Shaping a minibinder against a cyanobacterial L,D-transpeptidase domain

The target, an L,D-TPase catalytic domain-containing protein from Cyanophyceae: MSTKRIKISLGSNAKGTLECVGFEEFSCLGKKDAPYKTDVTVKGEVGVDKFSTRRSSEFQVDLNWVIVMDGNKGYWIHEGDVGRRSSAGCINLIAEDAKKVYGWVDGRTRITITAPWL

The starting binder, 91 residues long: MLSKEEVLDKLIKKINEVAKDSEVTVSEELKKYGRKIAKAKEEYIKKKGGKKELEKALNEFLAALMYADVSADDAKELAKLAKLAIKVIKQ

This is the structural model for those sequences.
Amino acid sequence: MSTKRIKISLGSNAKGTLECVGFEEFSCLGKKDAPYKTDVTVKGEVGVDKFSTRRSSEFQVDLNWVIVMDGNKGYWIHEGDVGRRSSAGCINLIAEDAKKVYGWVDGRTRITITAPWL
Amino acid sequence: MLSKEEVLDKLIKKINEVAKDSEVTVSEELKKYGRKIAKAKEEYIKKKGGKKELEKALNEFLAALMYADVSADDAKELAKLAKLAIKVIKQ
Repeated sequence: MSTKRIKISLGSNAKGTLECVGFEEFSCLGKKDAPYKTDVTVKGEVGVDKFSTRRSSEFQVDLNWVIVMDGNKGYWIHEGDVGRRSSAGCINLIAEDAKKVYGWVDGRTRITITAPWL
Repeated sequence: MLSKEEVLDKLIKKINEVAKDSEVTVSEELKKYGRKIAKAKEEYIKKKGGKKELEKALNEFLAALMYADVSADDAKELAKLAKLAIKVIKQ
């Protein structure tokens, strides 16, 4: 059983791809010049920090299919609008894709993030 | 402690400051939210009504900050002011 890996590749406009290695690749949206930690994990050996719904206290909205990145605790992966100019830092996926990634990840999944400003 | 009007004015001022330094499309969107909040503020202050409309405008703005193409520091300050505004008008 190999460790699961997500590769997030963002372009200069913060649009890019999120690849679940060996499964599927999805379009995603991030934030230009955000100081992402580039080698992190989905949190939690026990009590995995993924939530079908979680409230963002910063923006007072409920977010769906949330995955917390251990080294990027202020930035989550979640369902959102990937067609916008930017996020506030979180990595957005459309609903169908966010649900697939949510179901695929486990507490040992490694995440790498690349972007021109990192 | 700042009054309800002072908090709302501070938020509107910050929106306009960020809009002034933003790319044209971003600036226009921010100014649109600022005008909507300012109009709702006037009705709330003047008529003792329209609280729900003001709350709606503030919550719509706060949610929109999730996608705002502004600096992280500006987004954080705008969100802080918007949340404070929502808090004070609910009292």

The target site combines strand residues L29, Q60, V61, L63 and N92 with loop residues K31, K32, S57 to F59, G80, D81 and R84 to A88. The binder meets it with helix 3, nearby loops and parts of helices 2 and 4. Every structure and outcome here is a computed prediction, not a laboratory measurement. Each round alters the baseline, the best design so far; substitutions always refer to the binder.

Round 1. True or false: M66->F weakens binding.

Result: True, predicted binding is weaker. In helix 3, M66 packs against target F59, V61 and L63 and forms a backbone-to-backbone hydrogen bond with target A88. The variant cannot be placed reliably, perhaps because a rigid ring fits this hydrophobic patch less well than flexible methionine.

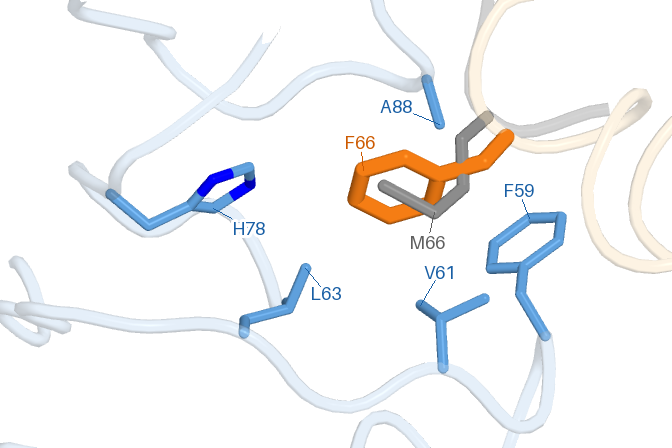
M66->F near target F59, V61, L63 and A88, with the old side chain gray, the new one orange and target residues blue. Here and below, any dashes link polar atoms that lie close in one sampled model; the description keeps to bonds found in a majority of the models.

Round 2. Is the V26->W variant a stronger or weaker binder than the baseline?

Result: Neither; it is predicted to bind equivalently. V26, in helix 2, rests against target R85, whereas tryptophan finds no lasting partner. Binder M66 also loses target L63. Neither contact seems essential.

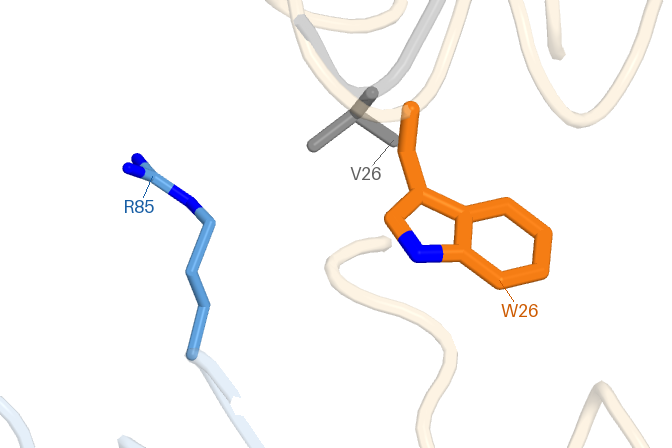
V26->W beside target R85.

Round 3. Is the variant with V26->I, L65->V and K76->R worth pursuing?

Result: No, it is modelled to bind worse. In the baseline, V26 touches target R85, L65 in helix 3 packs against target F59, and K76 in helix 4 grazes target E58. The variant's placement is uncertain. Shorter valine may fall short of F59, though no substitution is isolated.

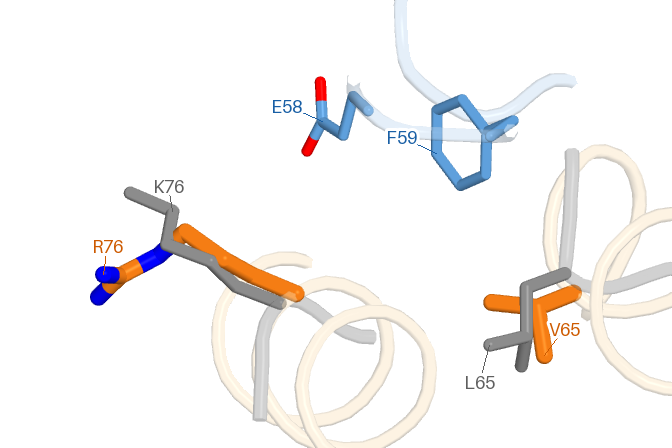
L65->V and K76->R near target E58 and F59.

Round 4. Do E23->Q, V26->R and L65->I together affect binding?

Result: They seem to: predicted binding weakens greatly. Loop residue E23 forms a salt bridge with target R85. Glutamine removes that negative charge, arginine puts a positive one nearby, and isoleucine reshapes the side chain facing target F59. Any of these could explain why no dependable complex emerges.

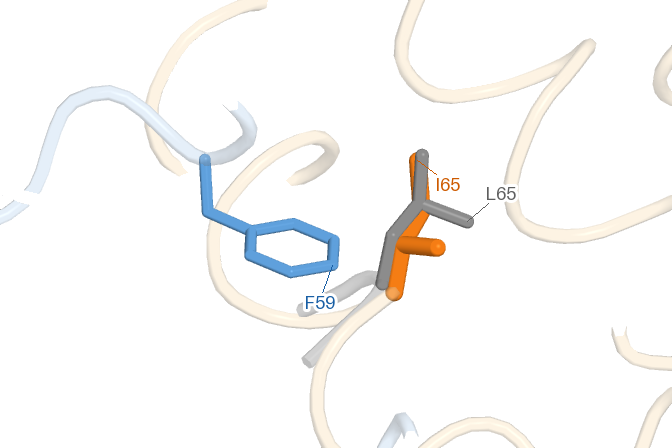
L65->I beside target F59.

Round 5. Before ordering a variant with E23->W, S71->I and K83->S, should we expect better or worse binding?

Result: Worse; computed binding drops sharply, with no trustworthy pose. Tryptophan cannot keep the salt bridge to target R85. Serine probably lacks the reach of K83, which extends from helix 4 to hydrogen-bond with the target backbone at S57 and E58. Loop residue S71 only brushes target K31. The individual effects cannot be separated.

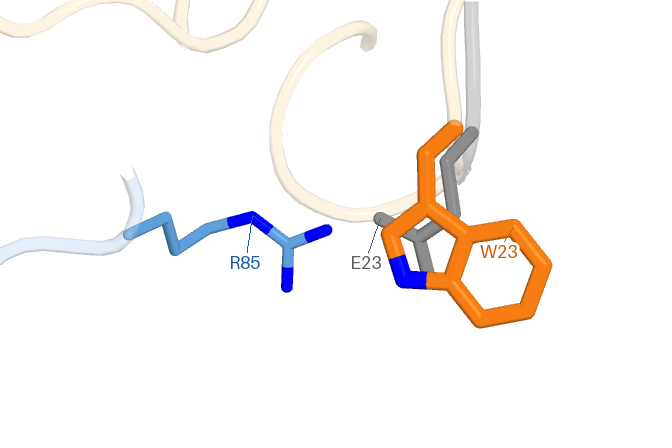
E23->W near target R85, with the variant laid onto the baseline's pose.

Round 6. Would you expect E23->D, L65->F and A72->L to help the binder engage?

Result: No, they should hinder engagement severely, and the model cannot settle on an arrangement. Aspartate keeps the charge facing target R85. The other substitutions add bulk beside target F59 and, at the start of helix 4, where A72 skims target K31. Crowding is plausible but unproven.

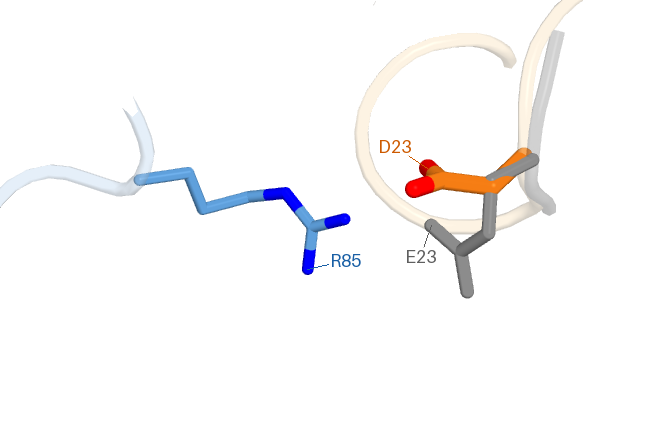
E23->D near target R85, overlaid on the baseline's pose.

Round 7. True or false: L62->R, M66->F and K80->E together weaken binding.

Result: True, predicted binding is far weaker, and the docking is unreliable. L62, in helix 3, packs against target F59 and Q60; K80, in helix 4, has no persistent contact. M66->F is already unfavorable alone, and a charge beside F59 may compound the loss.

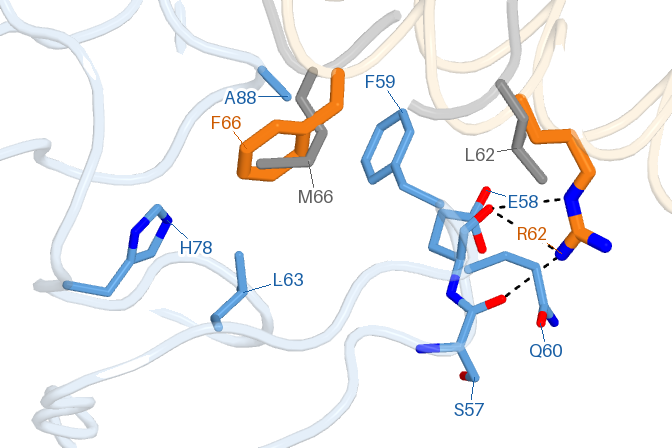
M66->F and L62->R near target F59, Q60, L63 and A88.

Round 8. Which better describes the Y67->Q variant, stronger or weaker than the baseline?

Result: Much weaker, by prediction. Y67, in helix 3, lies against target D81 and R84 and hydrogen-bonds to the D81 backbone and N92. No convincing pose remains. Glutamine can hydrogen-bond too, so tyrosine's reach and flat ring probably matter.

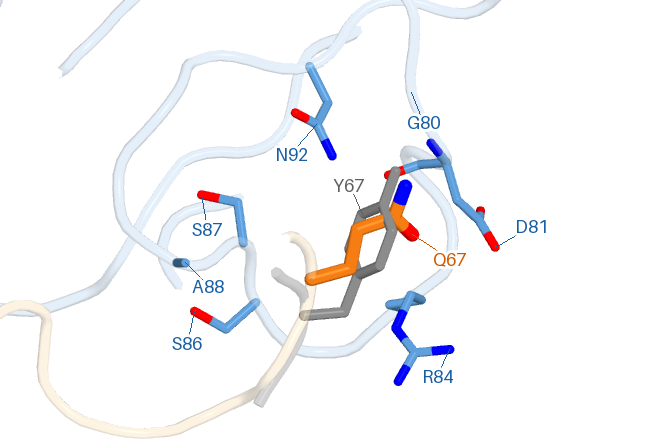
Y67->Q among target D81, R84 and N92.

Round 9. Is M66->Y worth pursuing for binding?

Result: No, modelled binding is far worse, with the binder's position unresolved. Like phenylalanine, tyrosine brings a stiff ring to target F59, V61 and L63. Burying its hydroxyl may cost even more.

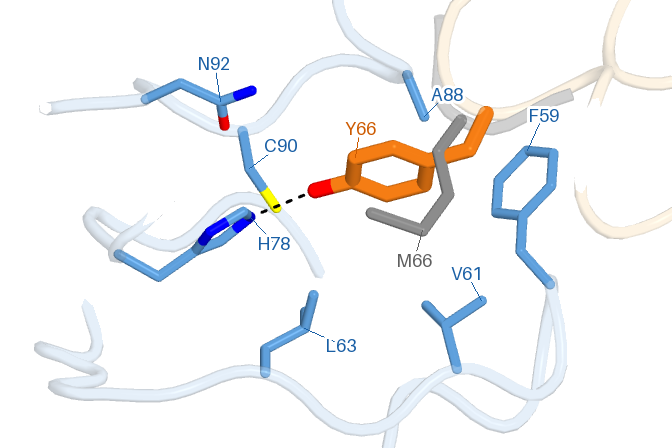
M66->Y near target F59, V61, L63 and A88.

Round 10. Does A75->T affect how the binder holds the target?

Result: It seems to: predicted binding improves. A75, in helix 4, has no regular target contact, but threonine reaches target F59. This modest enlargement probably completes the packing around that ring, even though binder M66 loses target L63. A75->T joins the baseline.

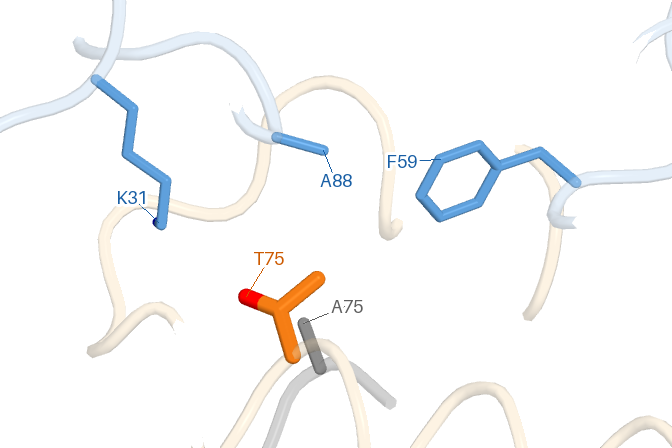
A75->T with target K31, F59 and A88.

Round 11. Would an order for V70->E buy better or worse binding?

Result: Worse; expected binding falls steeply, and no firm pose is found. Loop residue V70 hydrogen-bonds to target K31 through its backbone. An acid near lysine looks attractive, but losing the branched hydrophobic side chain may unsettle the loop that positions this bond.

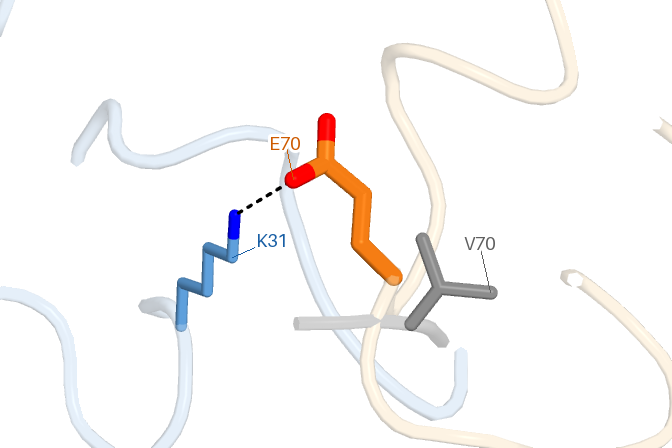
V70->E beside target K31.

Round 12. Would you expect E23->F, L62->Q and A63->M to help engagement?

Result: No, they should hinder it greatly, leaving the complex ill-defined. The variant removes the acid near target R85, makes the contact with target F59 polar, and enlarges A63 in helix 3, which just meets target F59 and V61. Each is a possible cause.

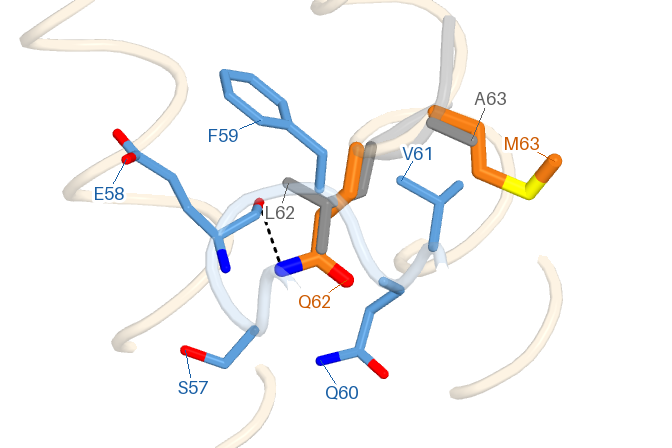
L62->Q and A63->M near target F59, Q60 and V61.

Round 13. True or false: A68->F makes a weaker binder.

Result: True, it is predicted to be weaker. Loop residue A68 lightly touches target K31, S86 and S87; phenylalanine grazes only S86. Binder D69 stops packing against target R85, and a new salt bridge from binder E29 to target R84 apparently fails to compensate. The ring may disturb the loop's fit.

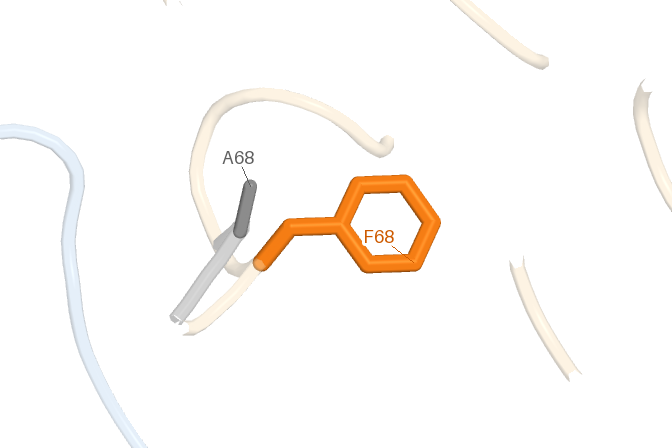
A68->F, with no target residue close enough to draw.

Round 14. Is the M66->R variant stronger or weaker than the baseline?

Result: Far weaker in the model, with no credible placement. Arginine is flexible like methionine, but longer and charged, which probably suits target F59 and V61 poorly.

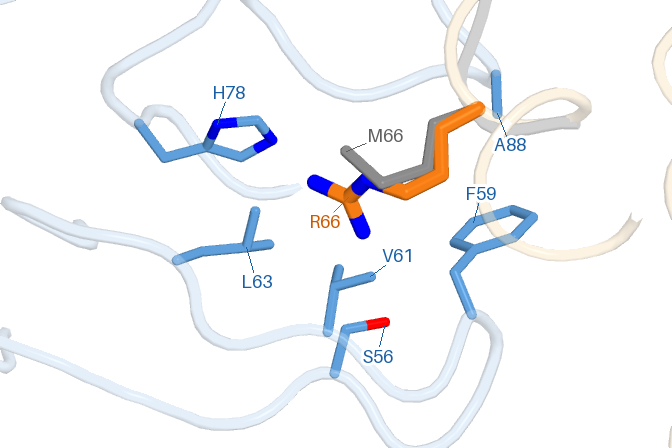
M66->R near target F59, V61 and A88, superimposed on the baseline's pose.

Round 15. Is S71->W worth pursuing?

Result: No, predicted binding is much worse, and the pose is in doubt. Serine's faint contact with target K31 does not explain so large a loss; the loop may simply not accommodate such a big ring.

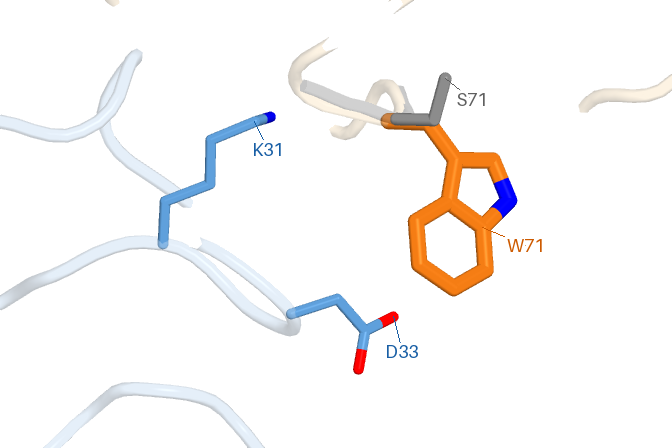
S71->W near target K31 and D33, laid onto the baseline's pose.

Round 16. Does S71->Q affect binding?

Result: It doesn't appear to in the prediction. Glutamine gives up the light touch on target K31 at no evident cost, suggesting that a flexible polar side chain fits where tryptophan does not.

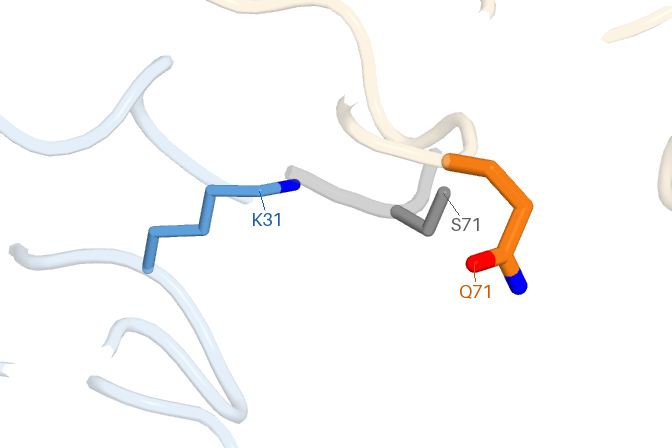
S71->Q beside target K31.

Round 17. Considered for an order, does A68->Q bind better or worse than the baseline?

Result: Neither; computed binding is about the same. Glutamine keeps alanine's glancing contacts and also brushes target R84. Binder K83 regains a hydrogen bond to the target S57 backbone, missing in the current baseline, without evident benefit. The baseline keeps A68.

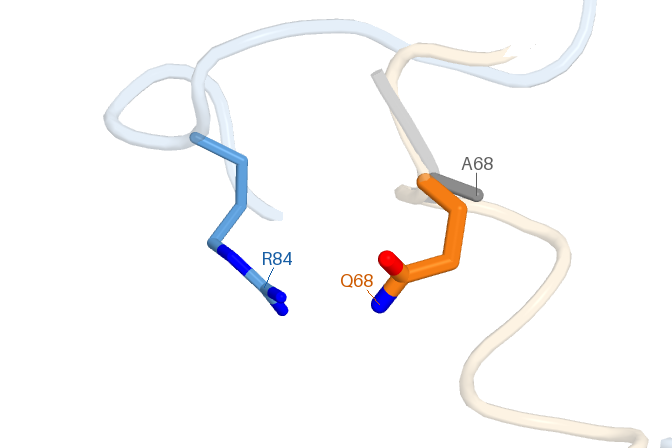
A68->Q near target R84.

Round 18. Would you expect K83->R to help the binder engage?

Result: Yes, it is predicted to help. In the current baseline, K83 only packs against target E58. Arginine keeps that packing and hydrogen-bonds to the E58 backbone, plausibly thanks to its longer reach and broad guanidinium group. The backbone of binder A68 also gains a hydrogen bond to target K31. K83->R is carried forward.

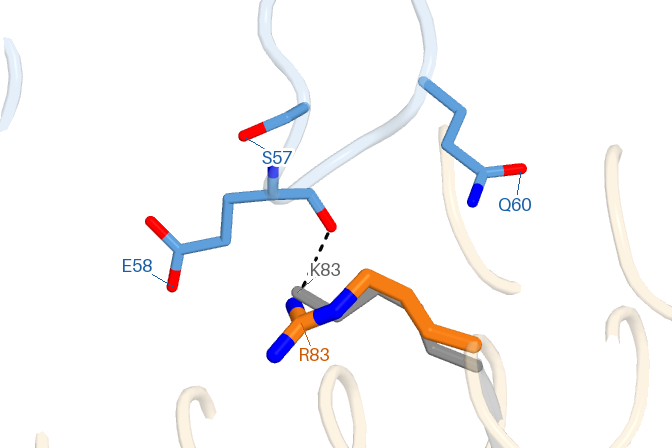
K83->R with target S57, E58 and Q60.

Round 19. True or false: E23->D, T25->E and V70->I together weaken binding.

Result: False, predicted binding becomes stronger. By now E23 hardly reaches target R85, and T25 in helix 2 has no stable contact; D23 and E25 both form salt bridges with R85. I70 preserves the backbone bond to target K31. Binder Y67 gains packing against target N92, while binder A68 loses its bond to K31. The acids offer a likely explanation, but the credit is shared, and all three substitutions are kept.

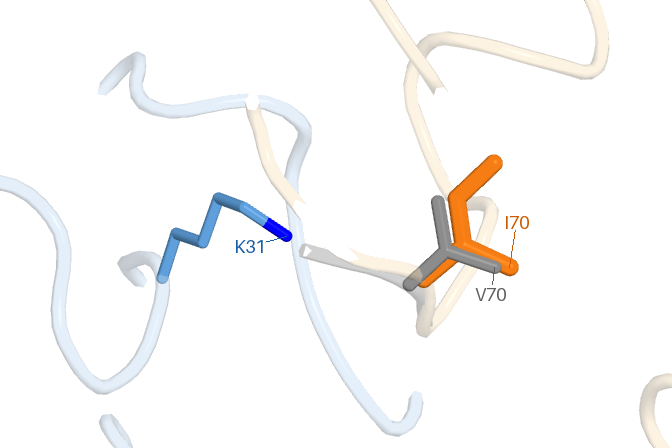
V70->I beside target K31.

The best design carries E23->D, T25->E, V70->I, A75->T and K83->R. It has a confidently modelled interface and is predicted to bind far better than the starting binder.

Its sequence: MLSKEEVLDKLIKKINEVAKDSDVEVSEELKKYGRKIAKAKEEYIKKKGGKKELEKALNEFLAALMYADISADDTKELAKLARLAIKVIKQ

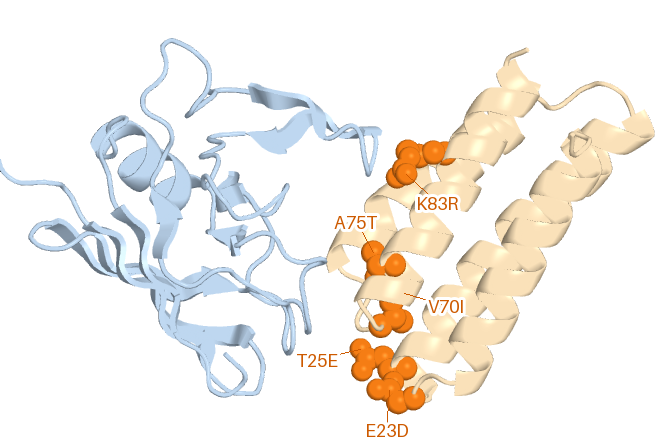
The final complex, with the target pale blue, the binder pale orange and the side chains that differ from the start as orange spheres.

What does this target want? The predictions favor close packing around target F59 from binder L62, L65, M66 and T75, with methionine at 66 also reaching target V61. They favor tyrosine at 67, lying against target L29, D81, R84 and N92 and hydrogen-bonding to D81 and N92. Around that core, they favor acids at binder 23, 25 and 69 facing target R85, arginine at 83 reaching the target E58 backbone, and valine or isoleucine at 70, whose backbone bonds to target K31.

The predictions argue against rings or arginine at binder 66, glutamine at 67, glutamate at 70, and large aromatics at 68 and 71, where glutamine is tolerated. Replacing the leucines at 62 and 65, or removing the acid at 23, also looks risky, though those changes appear only in combinations.